# Shaping a nanobody against an Erythrobacter dehydrogenase-like protein

The target, a short chain dehydrogenase-like domain-containing protein from Erythrobacter: MTLAQYHVSDLPEGPLQASAVFFAGHLDAVREAMGKGDLVIVLPPAGPDHTDWRQSLARDLARDAAPTRVNVIGAGDETQCRALIGYLAGAKGVTGHYAQTHD

The starting binder, a 125-residue nanobody: QVQLQESGGGLVQAGGSLRLSCAASGRTLSIYTVGWFRQAPGKEREFVATISNGRGDTYYTDSVKGRFTISRDNAKNTVYLQMNSLKPDDTAVYYCAASYAFYDDPDDEERYSYWGQGTQVTVSS

A model of the two together, with the target as the first chain:
């Protein structure tokens, strides 16, 4: 079982700047990917000051995509990130969540 | 809509090297997962290599590991396949392909929505 992953490699350190860059540069591609099925968005690791915009992103995308599932991960540790993606691939009904893995 | 054009194919002796290019127009390639596939005469198209969107993680079919390297140059909006130590079995038409998403089975050609027209690579013995 595989889940579509949309990876983002670089975002600014500040949460306002990071959200602005995400919406300007990635939103259209994410929406196209959501049209093809369930999606996990994989963002760089970030501190707690990014949680609000990342949680809102996950909720808003999932609402827009329903019944397609959309979740967001802050990718700290690669092994934990792969495990969480594997979990999400089989977790029917899990949508609109943001989780950060450890570094 | 991204448009892909392969180049760099040709005739080369066994043991030689070629670098294939996949140039994109319409959109920036860095937001796409980009793969190379190849089709030898009389055979089904097979996966060669892929580079993920974002981080640029790379994946290769076993027969090319250690010999081929996939890379991306964002400034030139181009993905490359460096092919070293070429063998006659590498003779094929090489196709560049792109998808908005990465999957853990990147060897599945159905994951890719956009395709180039192909470039011929011929490796003589």
């Amino acid at each position: 079982m595989t889940l579509a992953q949309y990876h983002v490699s670089d975002l600014p350190e500040g949460p306002l700047q990071a959200s602005a860059v995400f919406f300007a540069g990635h939103l259209d591609a994410v929406r196209e990917a959501m049209g093809k099925g369930d999606l996990v968005i994989v963002l760089p690791p970030a501190g707690p000051d990014h949680t609000d915009w990342r949680q809102s992103l996950a909720r808003d995308l999932a609402r827009d995509a329903a019944p397609t599932r959309v979740n967001v991960i802050g990718a700290g540790d690669e092994t934990q990130c792969r495990a969480l993606i594997g979990y999400l691939a089989g977790a029917k009904g899990v949508t609109g969540h943001y989780a950060q893995t450890h570094d | 809509q991204v448009q892909l054009q392969e180049s760099g194919g040709g005739l080369v002796q066994a043991g030689g090297s070629l670098r294939l290019s996949c140039a994109a127009s319409g959109r920036t390639l860095s937001i796409y997962t980009v793969g190379w596939f190849r089709q030898a005469p009389g055979k089904e198209r097979e996966f060669v290599a892929t580079i993920s969107n974002g981080r640029g993680d790379t994946y290769y079919t076993d027969s090319v590991k250690g010999r081929f390297t996939i890379s991306r140059d964002n400034a030139k909006n181009t993905v490359y396949l460096q092919m070293n130590s070429l063998k006659p079995d590498d003779t094929a038409v090489y196709y560049c392909a792109a998808s908005y998403a990465f999957y853990d089975d990147p060897d599945d050609e159905e994951r890719y929505s956009y395709w180039g027209q192909g470039t011929q690579v011929t490796v003589s013995s």

The site includes the target's N-terminal stretch, where T2, L3 and A4 lead into a strand carrying Q5, Y6 and H7, and a helical face with A29, E32, A33 and K36. Numbering runs sequentially along each chain, with no antibody scheme. Residues belong to the binder unless marked as the target's.

At the start, CDR3 makes most of the contacts. F102 pairs backbone to backbone with target Q5, while A101 and Y103 rest on target A4. Hydrogen bonds join Y100 to target E32, D104 to target Q5, D105 and R111 to target T2, and S113 to target K36. In CDR2, N53 leans on target H7.

Every structure and binding effect here is a computed estimate, not a measurement. Each step makes one or more swaps in the template, meaning the best design so far, and is compared with it.

## CDR2 and CDR3 at the target's N-terminal stretch

Q: Suppose we claim that G54P/D104Y would impair predicted recognition of the target. True?

A: True, and severely. In the template, G54 of CDR2 grazes target H7 and S9, while D104 sits against target T2 and hydrogen-bonds to target Q5. The variant cannot be placed reliably. Proline restricts a backbone that glycine leaves flexible, and tyrosine replaces a compact carboxylate with a bulky ring, so either could be responsible.

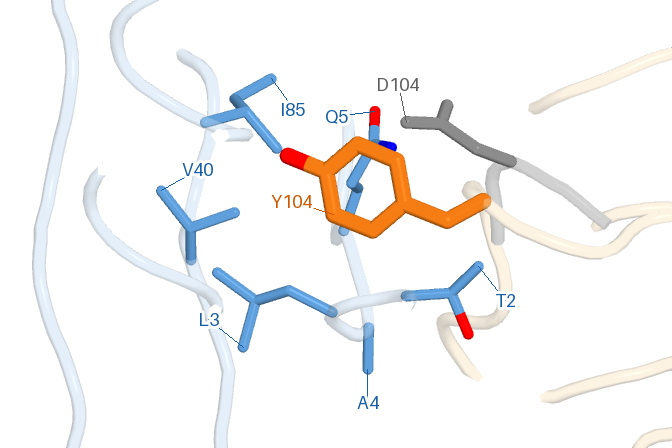
D104Y is laid onto the earlier design's pose near target T2, A4 and Q5, with the old side chain gray, the new one orange and target residues blue. Dashes in these pictures mark polar contacts in a single prediction; the text goes by what most predictions agree on, which may be fewer bonds.

Q: How would R111G change the modelled interaction?

A: It would weaken it. R111 hydrogen-bonds to target T2, and with glycine there the complex has no dependable arrangement. This swap comes alone, so the arginine evidently contributes, perhaps through that bond or by steadying CDR3.

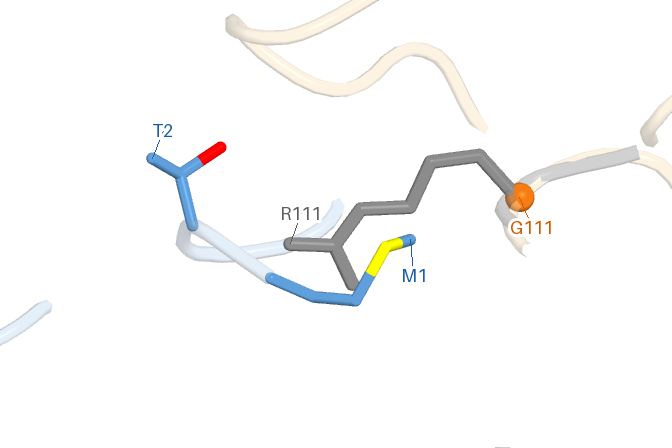
R111G is shown beside target M1 and T2.

Q: True or false: the R55K variant is predicted to bind less tightly than the template.

A: False; predicted binding is roughly equal. R55 in CDR2 brushes target H7 and E78, and lysine brushes target S9 and E78. Elsewhere, Y100 trades target A29 for A33 and K36, and S113 loses its hydrogen bond. Keeping a long, positive side chain near the glutamate may explain the tolerance. We keep the template.

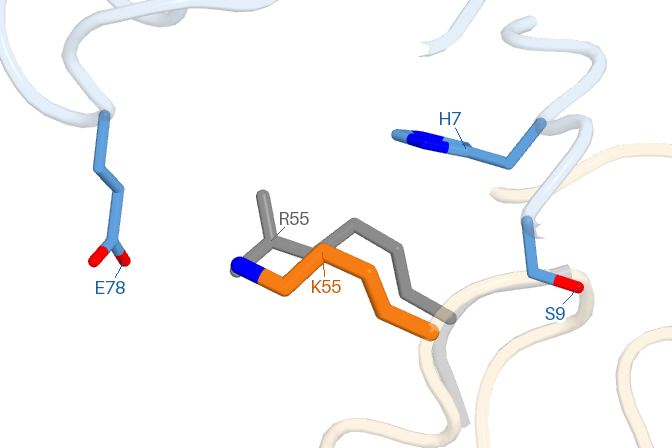
R55K is shown with target H7, S9 and E78.

Q: Is N53D/S113A predicted to be affinity-enhancing, affinity-reducing or neutral?

A: Affinity-reducing, by a wide margin. N53 lies against target H7 and S113 hydrogen-bonds to target K36, but the variant finds no convincing position. Aspartate adds a charge beside the strand, and alanine lacks serine's hydroxyl. We cannot apportion the loss between them.

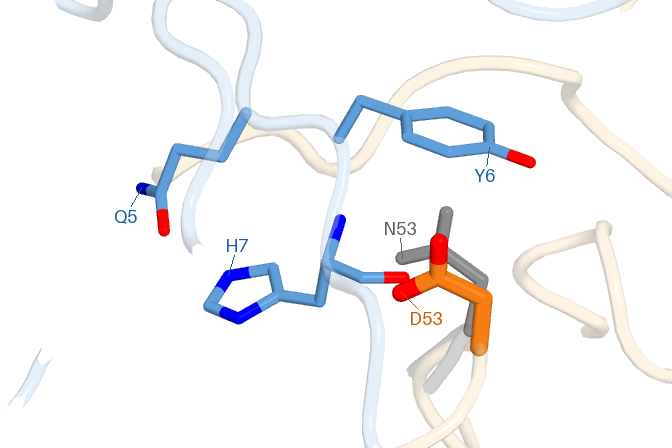
N53D is laid onto the earlier design's pose beside target Q5, Y6 and H7.

Q: Would G54I/R111S disrupt modelled binding?

A: Yes, badly. The template's light touch between G54 and target H7 and S9, and its bond from R111 to target T2, give way to an uncertain complex. Serine has little of arginine's reach, and branched isoleucine may crowd the CDR2 turn.

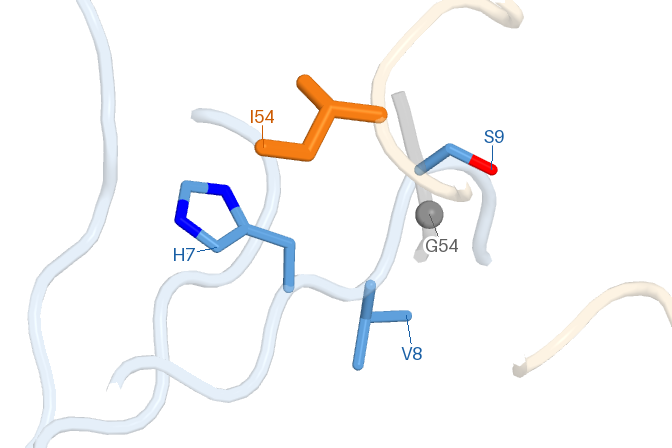
G54I is shown next to target H7, V8 and S9.

Q: Where does R55T/S113L fall in predicted affinity: enhancing, reducing or neutral?

A: Reducing. Threonine removes the positive charge near target E78, and leucine cannot reproduce the hydrogen bond from S113 to target K36. Both swaps plausibly suit their charged neighbours poorly, but there is no trustworthy geometry to inspect.

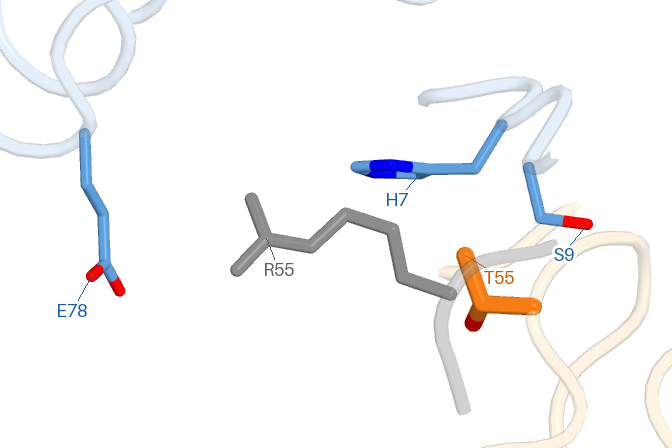
R55T is shown near target H7, S9 and E78.

Q: Here is a statement: R55N/D104Y would impair predicted recognition. True?

A: True, and the loss is large. Asparagine withdraws the charge near target E78, tyrosine displaces the aspartate bonded to target Q5, and the binder's placement becomes unclear. D104Y has now fared very poorly with different partners, which casts suspicion on it without isolating it.

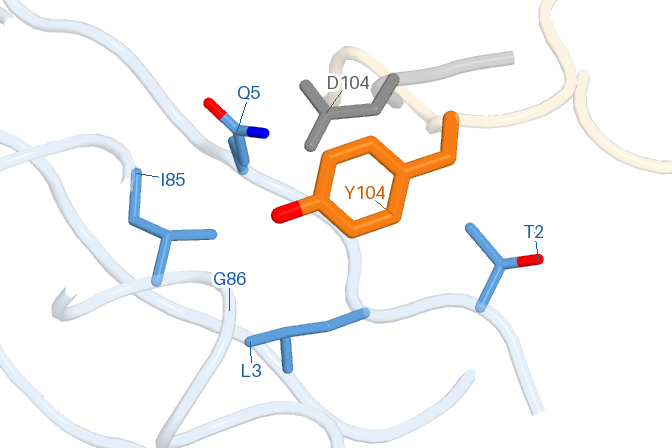
D104Y is shown among target T2, L3, Q5 and I85.

## The helical face and the later part of CDR3

Q: How would I31K/S113D change the predicted interaction?

A: It would strengthen it. I31 in CDR1 only skims target Y6, H26 and A29, whereas lysine hydrogen-bonds to the backbone of target G25. At 113, serine's hydrogen bond to target K36 becomes a salt bridge, with aspartate nestled against the lysine. These pairings seem to outweigh the loss of Y100's bond to target E32, though neither swap earns the credit alone. Both enter the template.

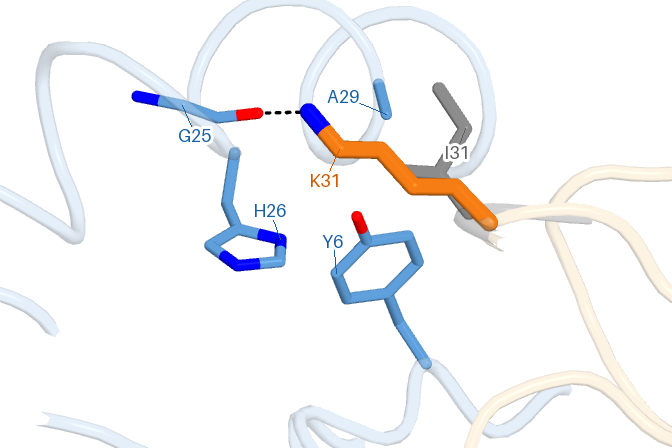
I31K is shown with target Y6, G25, H26 and A29.

Q: True or false: we expect D105E/R111L to bind less tightly than this template.

A: True, it is expected to bind less tightly. D105 sits against target T2, while the longer glutamate hardly reaches it in a useful way. R111, only glancing off target T2 in this template, becomes a leucine resting on target M1. That greasy contact apparently does not repay what the pair gives up.

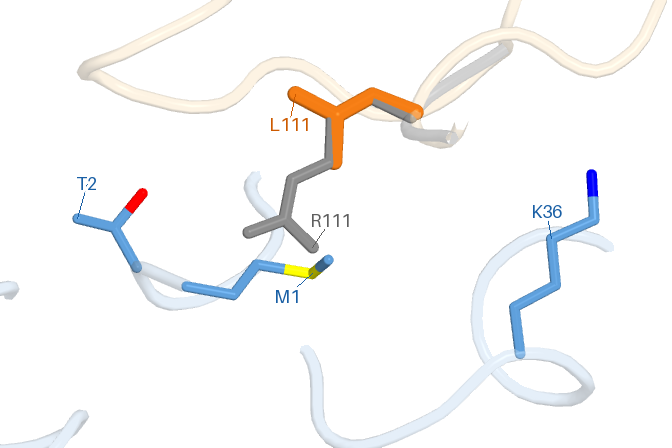
R111L is shown with target M1, T2 and K36.

Q: Would the predictions class D104L/R111P as affinity-enhancing, affinity-reducing or neutral?

A: Strongly affinity-reducing. Leucine's side chain cannot make D104's hydrogen bond to target Q5, and proline replaces the arginine near target T2 with a ring that may distort CDR3. No credible docking emerges.

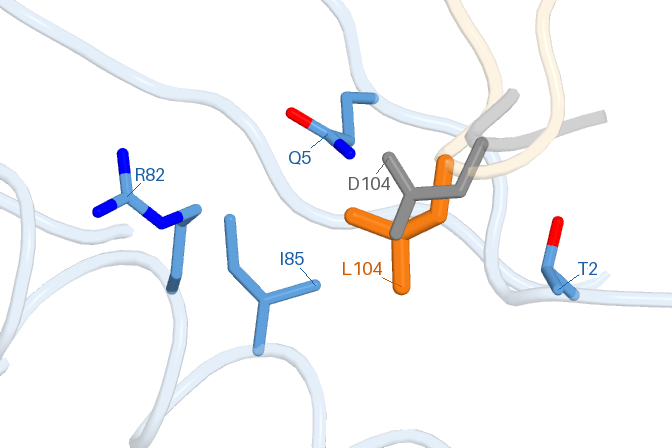
D104L is shown near target T2, Q5, R82 and I85.

## Around target A4, Q5 and H7

Q: Would S52R/A101V disrupt predicted binding?

A: No, it enhances predicted binding. S52 in CDR2 has no lasting contact, but arginine reaches across to lie against target H7. A101 touches target A4, and valine extends that contact to target Q5. Both side chains probably fill space along the strand, though their shares are unknown. We carry both forward.

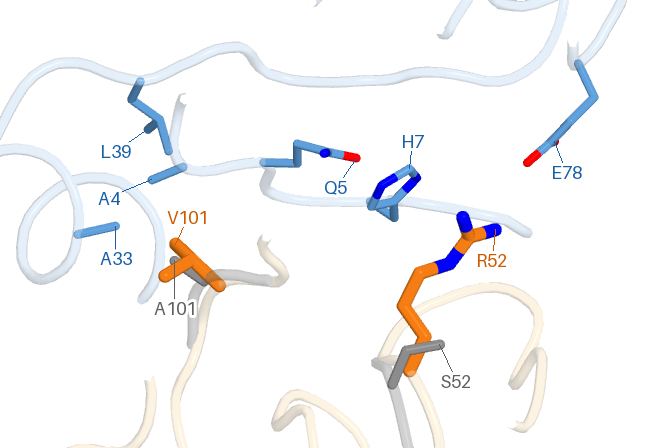
A101V and S52R are shown with target A4, Q5, H7 and A33.

Q: Into which category does G54Q/F102H go: predicted affinity enhanced, reduced or unchanged?

A: Greatly reduced. Where glycine grazes the target, glutamine presses on target H7 and V8 and makes a backbone hydrogen bond to target S9. H102 keeps the backbone pairing with target Q5 and also leans on it, and Y100 regains its bond to target E32. These added contacts do not explain the loss. Every replacement of G54 has accompanied a large drop, hinting that the turn needs glycine, but none has come alone.

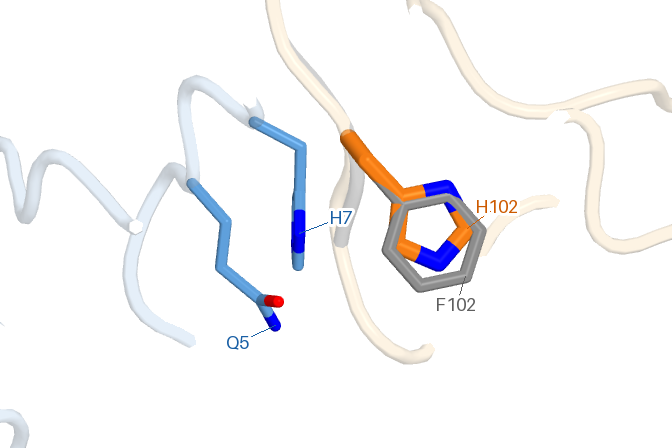
F102H is shown beside target Q5 and H7.

## CDR1 and the contacts with target T2

Q: Consider the claim that Y32F would impair modelled recognition. True?

A: Not true; modelled recognition improves. Neither tyrosine nor phenylalanine at this CDR1 position touches the target consistently, but Y100 now settles against target Y6. Removing the hydroxyl may let the neighbouring loops sit differently, an indirect effect that we can only infer. F32 joins the template.

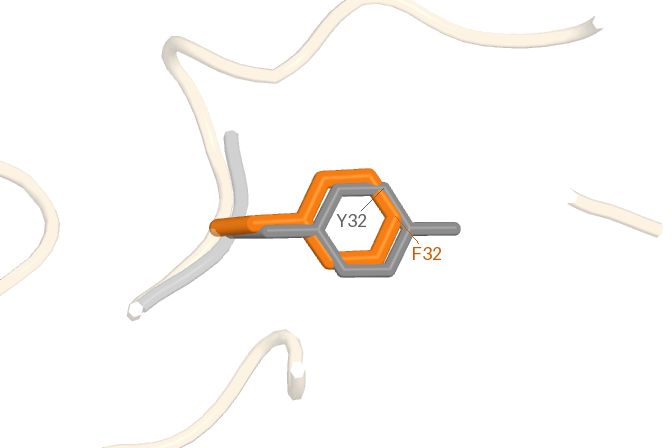
Y32F is shown with no target residue close enough to be drawn.

Q: What would R27S/R111S do to the predicted interaction?

A: It would weaken it. In this template, R27 of CDR1 forms a salt bridge with target E32, and R111 hydrogen-bonds to target T2. Neither serine holds a contact, presumably because it is short and uncharged. R55 also loses a salt bridge to target E78. New contacts from F102 to target Q5 and from D104 to target T2 do not make up the difference.

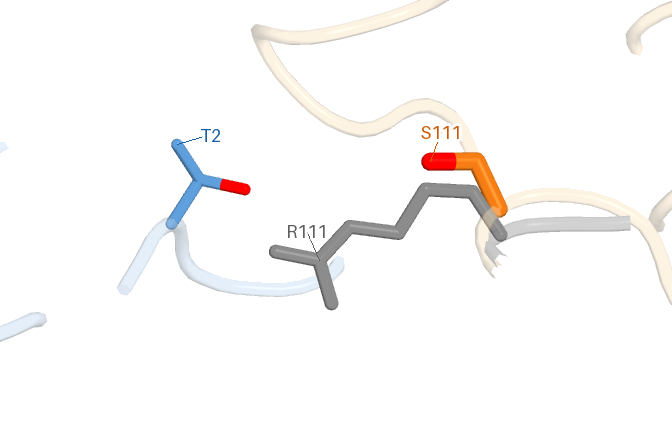
R111S is shown beside target T2.

Q: True or false: N53S/D105I binds less tightly than the template in the predictions.

A: True, predicted binding is looser. N53 here just brushes target Y6 and H7, and serine keeps only the brush with H7. Isoleucine rests on target T2 but cannot replace D105's hydrogen bond, while K31 gains contact with target H26. Together with D105E, this suggests that position 105 wants both aspartate's polarity and its length, although both swaps had company.

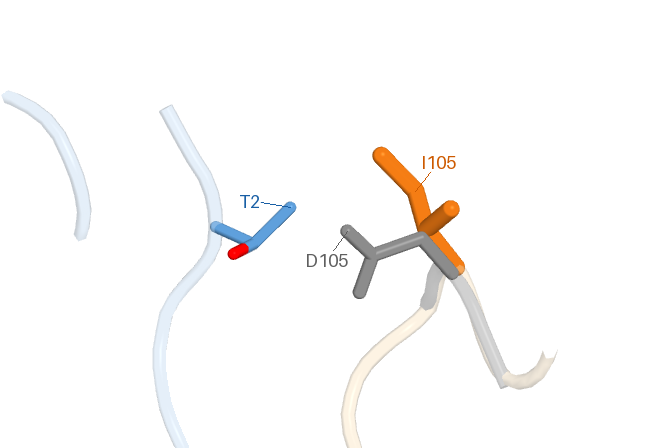
D105I is shown against target T2.

## The aromatic pair in CDR3

Q: How should we classify F102W/Y103S: expected to enhance affinity, reduce it or leave it alone?

A: Expected to reduce it. Tryptophan preserves the backbone pairing with target Q5 and adds contact there. Y103, however, covers target T2, L3 and A4, while serine only skims target T2, L3 and Q5. Elsewhere, N53 bonds to the backbone of target H7, R111 shifts its bond to the backbone of target T2, D104 meets target T2, and D57 moves away from the like charge of target E78. The missing ring at 103 is a likely cost, though tryptophan may contribute.

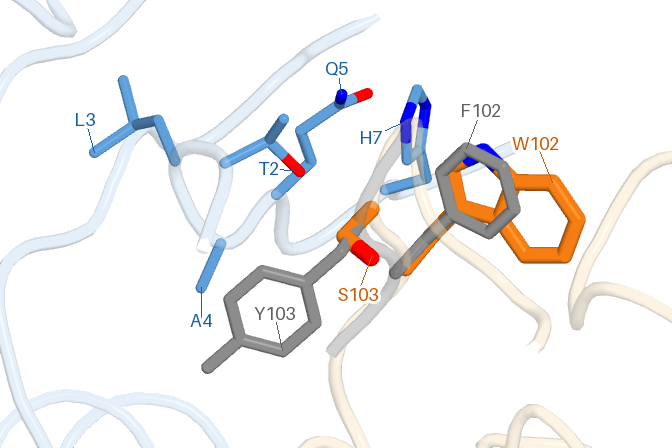
F102W and Y103S are shown along target T2, L3, A4, Q5 and H7.

Q: Would Y103F disrupt modelled binding?

A: No, modelled binding looks undisturbed. Phenylalanine covers target T2, L3 and A4 just as tyrosine does, with added contacts from K31 to target H26 and from N53 to target H7. The ring seems to do the work, and the hydroxyl appears dispensable. The template retains Y103.

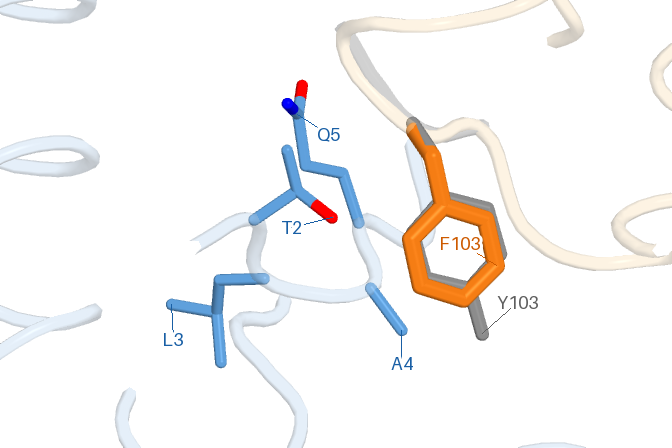
Y103F is shown with target T2, L3, A4 and Q5.

Q: By its predicted affinity, is F102A enhancing, reducing or neutral?

A: Reducing. Alanine keeps the same backbone hydrogen bonding with target Q5, so the contacts leave this unexplained. Since the swap is isolated, the side chain does appear to matter, perhaps by supporting the loop's shape. Histidine and tryptophan also appear in poorer variants, so we cannot assume that any ring will serve.

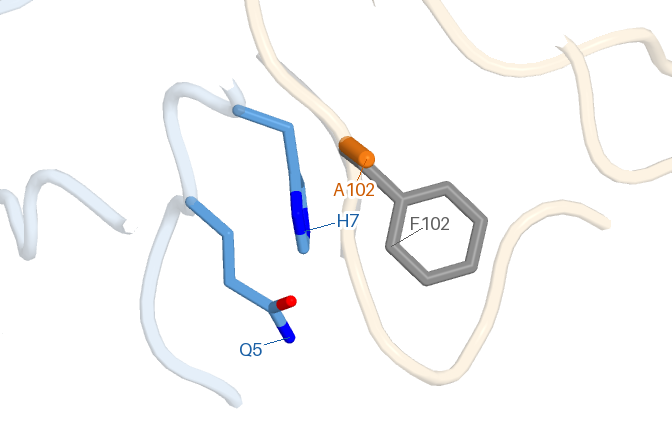
F102A is shown near target Q5 and H7.

## What the predictions favor

The best design carries I31K/Y32F/S52R/A101V/S113D. It is predicted to bind far better than the start, with a confidently modelled interface.

Its sequence: QVQLQESGGGLVQAGGSLRLSCAASGRTLSKFTVGWFRQAPGKEREFVATIRNGRGDTYYTDSVKGRFTISRDNAKNTVYLQMNSLKPDDTAVYYCAASYVFYDDPDDEERYDYWGQGTQVTVSS

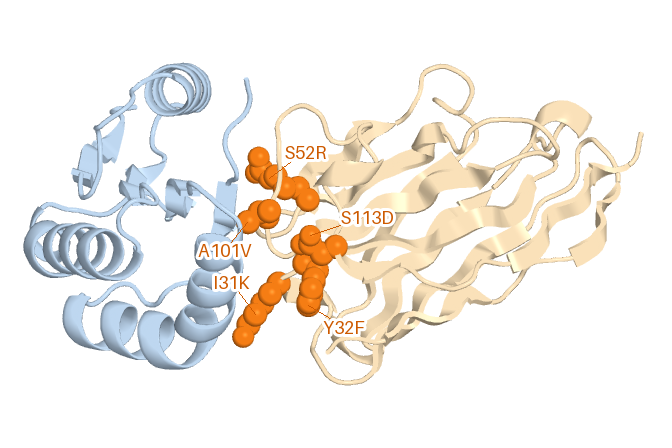
The whole final complex is shown with the target pale blue, the binder pale orange and the side chains that differ from the start as orange spheres.

The predictions favor a CDR3 that follows the target's N-terminal stretch. F102 pairs with the backbone of target Q5, V101 supplies a compact hydrophobic group against target A4, Q5 and A33, and tyrosine or phenylalanine at 103 covers target T2, L3 and A4. Polar side chains complete the fit, with D104 bonding to target Q5, and D105 and R111 to target T2.

On the helical face, they favor complementary charges: R27 opposite target E32 and D113 opposite target K36. K31 reaches the backbone of target G25, Y114 hydrogen-bonds to target E32, and Y100 lies across target Y6, A29 and E32, possibly helped by F32. In CDR2, they favor R52 against target H7 and arginine or lysine at 55 near target E78. D57 remains close to that same glutamate, a possible repulsion that no step tests directly.

The clearest things to avoid are stripping the side chains from F102 or R111, since each is costly on its own. Paired swaps also argue against replacing G54 or N53, putting bulky hydrophobic groups at 104, altering D105, or removing the ring at 103. Extra contacts alone do not guarantee better predicted binding to this target.